# Design review of a minibinder against a Serratia liquefaciens DUF3024 protein

The starting design was a 66-residue minibinder that set its strands and a helix against the target, a DUF3024 domain-containing protein from Serratia liquefaciens. All structures and binding outcomes described here were computed, not measured.

Target sequence: MTFDKLELHEVKKEIEAFVEIIRPPKGFRKTLDVAYRIYDQSIEIFMIQPQGNSKTNELIERPTVKICRIREQQEWRVYCMRSTQKWALYEKTKTLVDALNVVRTDQHCCFFG

Starting binder sequence: MIIRIIIVEYEGYTIIIIEERDDDGNTKYGFVVYDDDGRVVYESYEYFRNLYSAIRRALEVIEKLQ

Structure prediction before any mutation:
């Protein structure tokens, strides 16, 4: 299942605006940047940064947030990445905007510390 | 043990981010901000669990210095 074309356009607009807000300035982006991808009915937001606890300087994608549309429950589900490399459900919201606000607030330091 | 030193120049400041591994194998970050004369204008007292939060704090510091 995927987003329909109109919905995808709206989702992309919201996610791009959000990512631009949380991205570091251009001068820091060689050190760390933020990006997203959309697949199926899900949005992943990830950091592009050196692998932590490693001596290599290679940049990796570090999954940070997953936001899933659950149409049957009329909700969005926000997941954080645990140290076990597994997505854990963090919160459910009624709208994508609310889901993004949950991430921005980061009340329990699951996304940004 | 220091794993990595990251040097970023931004808006006339030099930010040095220090990535360390503690005895338990956990990664932590600290940073120091230098002005264009090479003087320390800020030194983080706390450690950060990830690179993004260290960068965000450094940016907040620089914003207040301007």
């Amino acid at each position: 299942m995927t987003f329909d074309k109109l919905e995808l356009h709206e989702v992309k607009k919201e996610i791009e605006a959000f990512v631009e807000i949380i991205r570091p300035p251009k001068g820091f982006r060689k050190t760390l940047d933020v990006a997203y991808r959309i697949y199926d009915q899900s949005i992943e937001i990830f950091m592009i940064q050196p692998q932590g606890n490693s001596k290599t300087n290679e940049l990796i994608e570090r999954p940070t947030v997953k936001i899933c549309r659950i149409r049957e429950q009329q909700e969005w589900r926000v997941y954080c990445m645990r140290s076990t490399q597994k997505w854990a459900l963090y919160e459910k919201t009624k709208t994508l905007v609310d889901a993004l606000n949950v991430v921005r607030t980061d009340q329990h330091c699951c996304f940004f510390g | 043990m220091i794993i990595r030193i990251i040097i970023v120049e931004y808006e006339g400041y030099t930010i040095i981010i220090i990535e360390e591994r503690d005895d338990d194998g956990n990664t932590k970050y600290g940073f120091v901000v230098y002005d264009d004369d090479g003087r320390v204008v800020y030194e983080s007292y706390e450690y950060f669990r990830n690179l993004y939060s260290a960068i965000r704090r450094a940016l907040e510091v620089i914003e207040k210095l301007q």

The binder's Val8, Tyr10, Ile15, Ile55 and Leu59 gathered around target Phe28. From the binder's helix, Tyr52 lay against target Ile22, Leu32, Met47 and Phe112. A more polar region involved the target loop from Gln51 to Asn57, which formed hydrogen bonds with the binder's Arg4, Glu19 and Arg21. Each trial mutated the best binder so far, called the reference, and was compared with it.

1. Thr27 to Ile versus the reference was a tie in predicted binding. In the binder's third strand, threonine had only grazed target Gly52 and Asn53, and isoleucine grazed Asn53 alone. Binder Val8 picked up a contact with target Thr31 without evident benefit, and the starting design remained the reference.

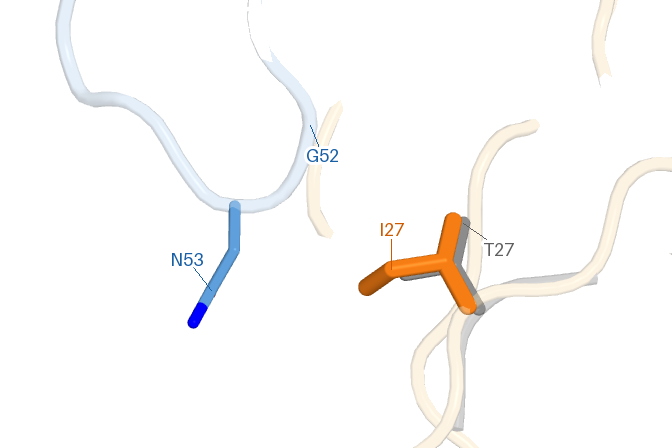
Thr27 to Ile beside target Gly52 and Asn53, with the old side chain in gray, the new one in orange and target residues in blue. Each close-up shows one of several predicted models, with close polar atoms joined by dashes; the text follows the consensus of the predictions, so the two can differ.

2. Following Asn50 to Thr, the target was predicted to be bound better than by the reference. This binder loop position kept its hydrogen bond to the backbone of target Phe112, and threonine also packed against that residue. Threonine offers a methyl group beside its hydroxyl, which may have suited a spot with both a polar backbone and an aromatic ring. The mutation was carried forward.

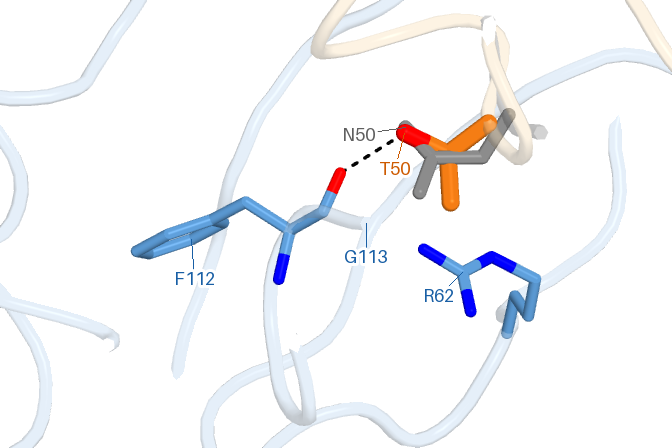
Asn50 to Thr, with target Arg62, Phe112 and Gly113.

3. Introduced into this binder, Ser53 to Ala was a neutral change for modelled binding. Both side chains, on the binder's helix, only brushed target Phe112 and Gly113, so the serine hydroxyl appeared to contribute little. Serine was retained.

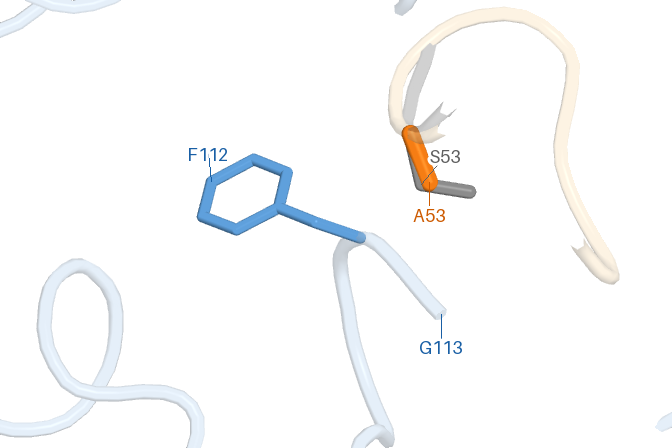
Ser53 to Ala, with target Phe112 and Gly113.

4. The Tyr52 to Arg variant was predicted to bind the target far worse. Tyrosine had hydrogen-bonded to the backbone of target Ile22 while nestling against Ile22, Leu32, Met47 and Phe112. The variant could not be placed reliably on the target, so its contacts were unknown. A flexible, charged side chain was probably a poor substitute for an aromatic ring among these nonpolar residues, and the mutation was dropped.

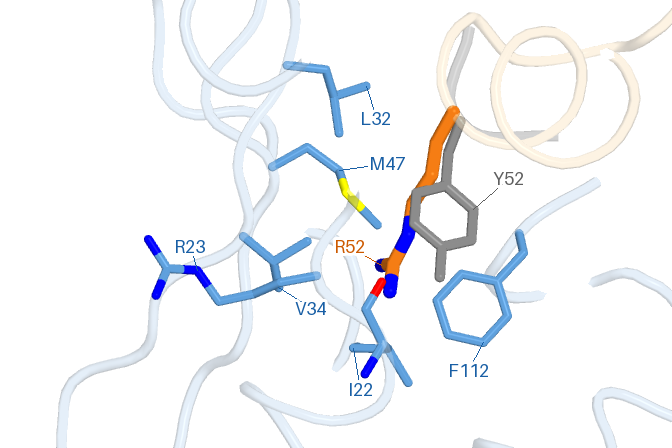
Tyr52 to Arg, with the variant laid onto the earlier design's pose among target Ile22, Arg23, Leu32, Val34, Met47 and Phe112.

5. With Lys64 mutated to Met, the binder was expected to hold the target just as strongly. Neither residue made a lasting target contact from this helix position, which probably explained why losing the charge mattered little. The reference stood.

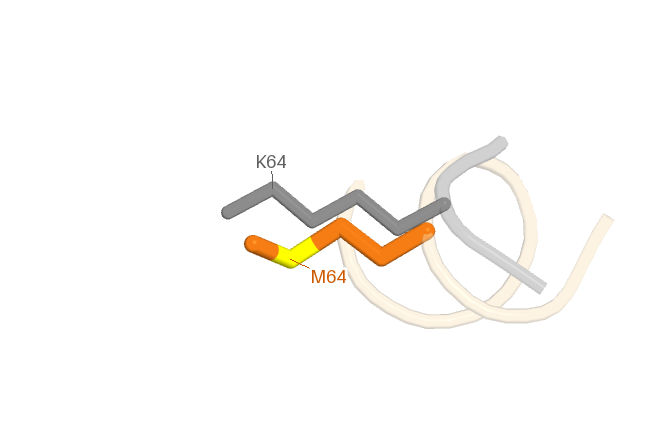
Lys64 to Met, with no target residue near enough to draw.

6. Leu59 to Tyr against the reference came out even in computed binding. Leucine had rested on target Pro25 and Phe28, and tyrosine did the same. This helix position seemed to accept either an aliphatic or an aromatic side chain, but the larger ring found no new partner, and leucine stayed.

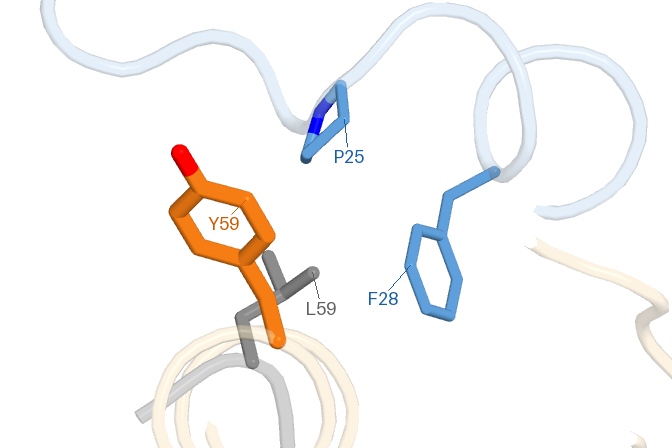
Leu59 to Tyr, with target Pro25 and Phe28.

7. After Ile15 to Val, the target was predicted to be bound better than by the reference. Both residues reached target Phe28 from the binder's second strand, so the contacts did not explain the gain. Valine keeps the beta branching that suits a strand, and its smaller size may have eased local packing. The variant became the reference, now carrying Thr50 and Val15.

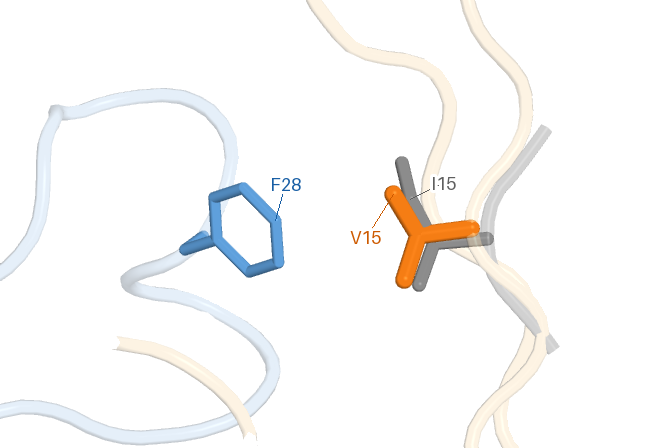
Ile15 to Val, with target Phe28.

8. In this binder, Glu43 to Arg was neutral for predicted binding. The position, in the fourth strand, had no persistent contact with the target before or after, so even a charge reversal apparently went unfelt at the interface. It was not kept.

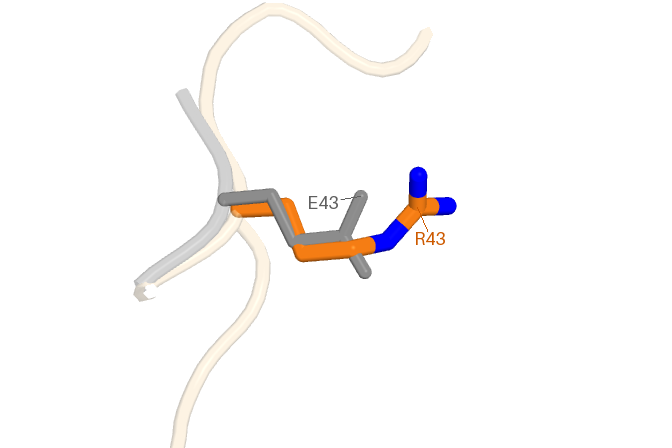
Glu43 to Arg, with no target residue close enough to show.

9. The Ser53 to Ala variant, made this time with Val15 present, bound the target about as well in the prediction. Serine and alanine again just skimmed target Phe112 and Gly113, and the reference was unchanged.

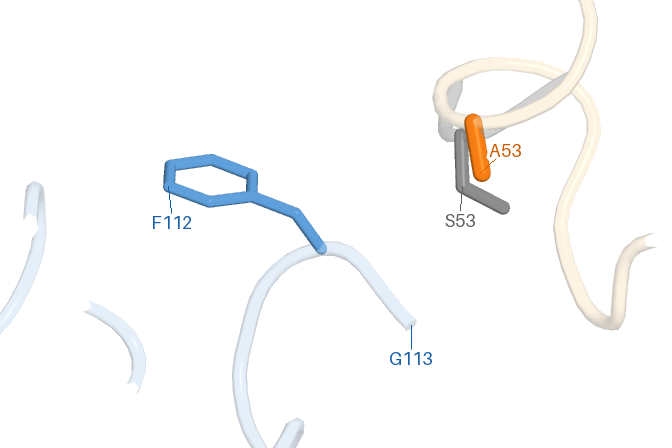
Ser53 to Ala, alongside target Phe112 and Gly113.

10. When Ser44 was mutated to Ala, the binder was expected to bind just as strongly. This loop residue had no stable target partner in either form, so removing its hydroxyl broke no bond across the interface. Serine stayed.

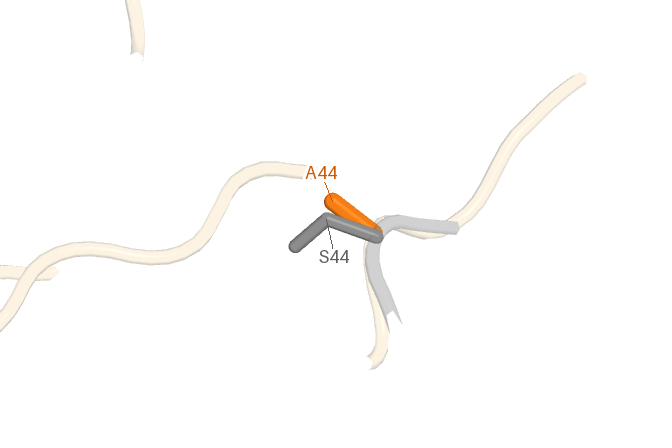
Ser44 to Ala, with no target residue within drawing range.

11. Arg4 to Glu versus the reference gave a large predicted advantage to the reference. From the binder's first strand, arginine had packed against target Pro50 and hydrogen-bonded to Asn57 and to the backbone of Gln51, Ser54 and Thr56. Glutamate merely rested on target Gly52. Binder Ile3, Ile6 and Val15 also lost their respective contacts with target Asn53, Thr31 and Phe28, and new contacts from binder Val8 to target Thr31 and binder Arg49 to target Gly113 did not compensate. The likely cause was that arginine can donate hydrogen bonds to backbone carbonyls, whereas the shorter, negatively charged glutamate cannot. The mutation was discarded.

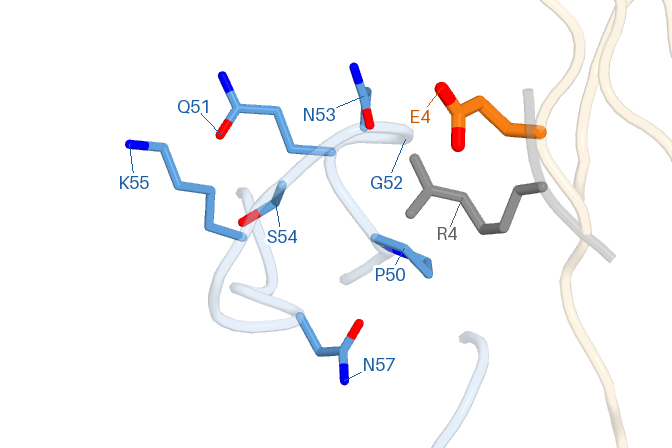
Arg4 to Glu, with target Pro50 through Lys55 and Asn57.

12. Following Tyr52 to Leu, the target was predicted to be bound far worse than by the reference. Leucine still met target Leu32, Met47 and Phe112, but lost both the packing against Ile22 and the hydrogen bond to its backbone. Together with the arginine result, this suggested that neither length nor nonpolar character was sufficient, and that the site favored a ring tipped with a hydroxyl. The trials did not separate the ring's contribution from the hydroxyl's. Tyrosine was retained.

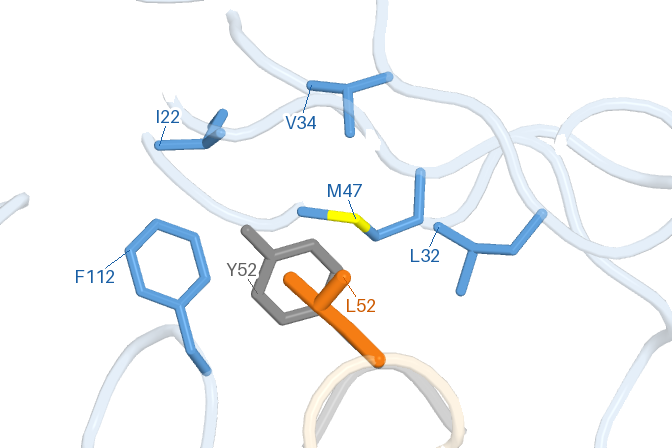
Tyr52 to Leu, with target Ile22, Leu32, Val34, Met47 and Phe112.

13. Introduced into the reference, Arg4 to Asn was a setback for modelled binding. Asparagine made only glancing contact with target Pro50 and Gln51 and formed none of arginine's hydrogen bonds. Binder Glu19 lost its bond to the backbone of target Asn53 and binder Val15 left target Phe28, although binder Val8 and Tyr10 gained contacts with target Thr31 and Gly27, respectively. Asparagine can donate hydrogen bonds but was probably too short to span the loop, while its lack of negative charge may explain why it cost less than glutamate. Arginine stayed.

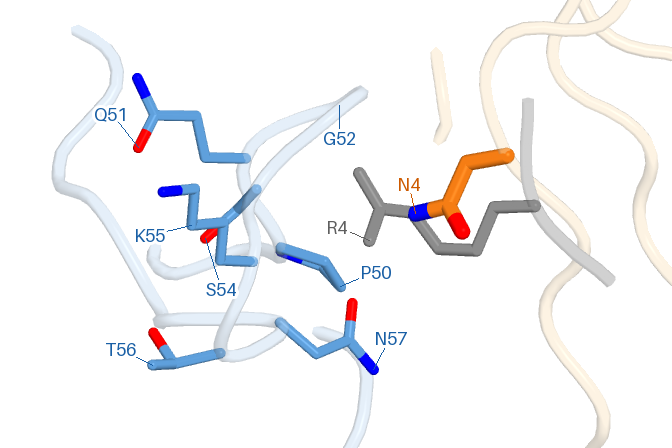
Arg4 to Asn, with target Pro50 through Gly52 and Ser54 through Asn57.

14. The Ala58 to Ile variant was predicted to bind the target better. Alanine had made no consistent target contact from the binder's helix, whereas isoleucine reached target Phe28. Binder Tyr10 also gained a contact with target Gly27, while binder Val15 lost its contact with Phe28. The larger nonpolar side chain plausibly filled space beside the aromatic ring, outweighing that loss. Ile58 joined Thr50 and Val15 in the reference.

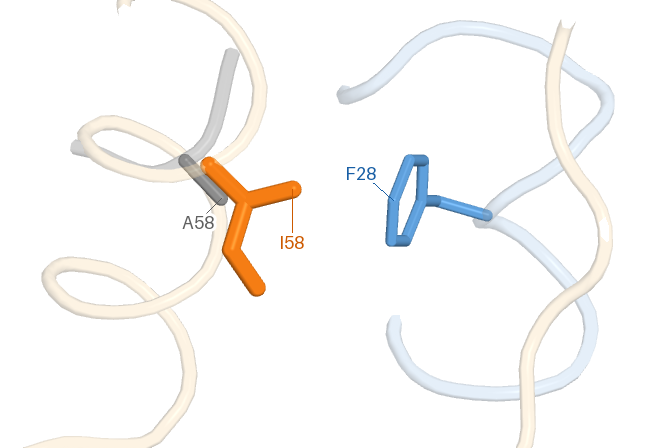
Ala58 to Ile, with target Phe28.

15. With Thr27 mutated to Leu, the binder was computed to bind just as strongly. Leucine packed against target Gly52 and Asn53, which threonine had only brushed. These loop residues offer little nonpolar surface, which may be why the closer contact brought no benefit. The mutation was not adopted.

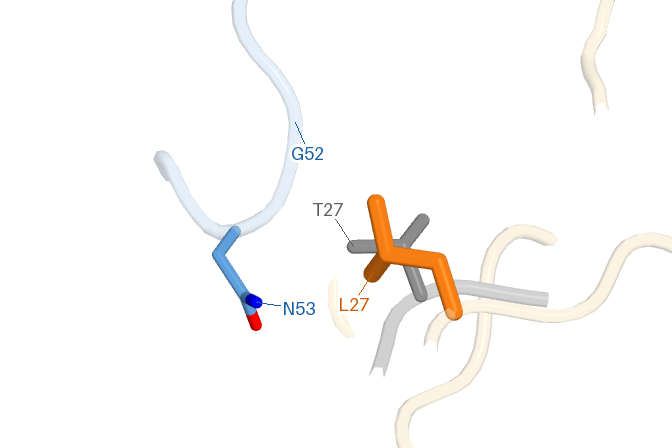
Thr27 to Leu, with target Gly52 and Asn53.

16. Thr27 to Ile, set against the current reference, was again a tie in predicted binding. Threonine's faint contact with target Gly52 and Asn53 gave way to no sustained contact at all. Since neither adding nor removing contact here changed the outcome, the position appeared peripheral, and threonine remained.

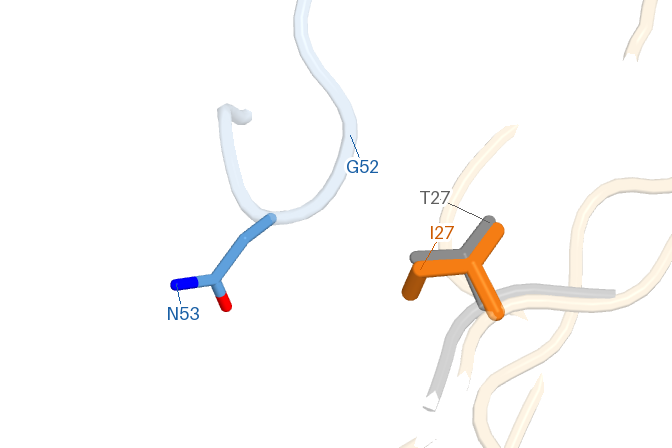
Thr27 to Ile, alongside target Gly52 and Asn53.

17. Following Val8 to Ile, the target was expected to be bound about as well as by the reference. This first-strand position kept its contact with target Phe28 and extended to Thr31, but binder Tyr10 lost its contact with target Gly27. The gain and loss may have offset each other, and valine was kept.

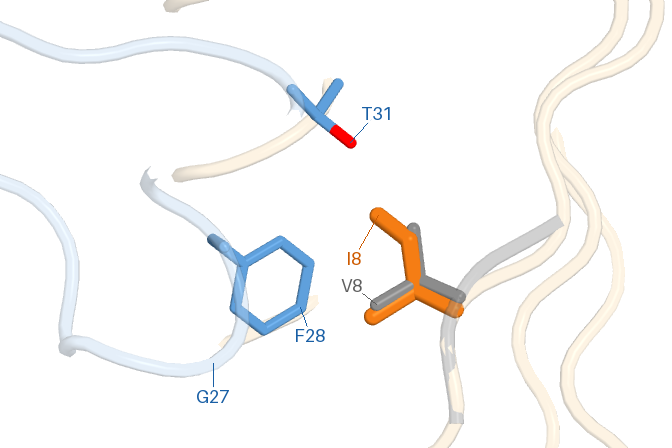
Val8 to Ile, with target Gly27, Phe28 and Thr31.

The best design overall came from trial 14 and combined Asn50 to Thr, Ile15 to Val and Ala58 to Ile. It was predicted to bind far better than the starting design, and its interface was modelled with confidence.

Final binder sequence: MIIRIIIVEYEGYTVIIIEERDDDGNTKYGFVVYDDDGRVVYESYEYFRTLYSAIRRILEVIEKLQ

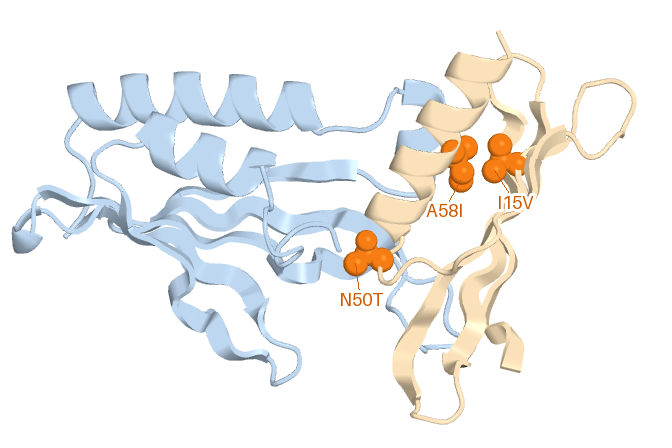
The whole final complex, with the target in pale blue, the binder in pale orange and the side chains that differ from the start as orange spheres.

Above all, the predictions favored keeping the binder's Arg4 and Tyr52. The target loop from Pro50 to Asn57 appeared to want a long, positively charged hydrogen-bond donor at binder position 4. The nonpolar patch of target Ile22, Leu32, Met47 and Phe112 appeared to want an aromatic residue at position 52 that could also bond to the Ile22 backbone.

Around target Phe28, the predictions favored well-fitted nonpolar side chains over bulk alone: isoleucine over alanine at binder position 58, but valine over isoleucine at 15, with no benefit from enlarging 8 or 59. Beside target Phe112, they favored threonine at binder position 50. Other contacts in the final design went untested by mutation, including binder Tyr10 and Ile55 on target Phe28, binder Leu51 on target Leu32, and a hydrogen bond from binder Arg49 to the backbone of target Cys109.

The mutations tried at binder positions 27, 43, 44, 53 and 64 made little predicted difference. Those to avoid, on these predictions, were shorter or acidic replacements for Arg4 and charged or smaller aliphatic replacements for Tyr52.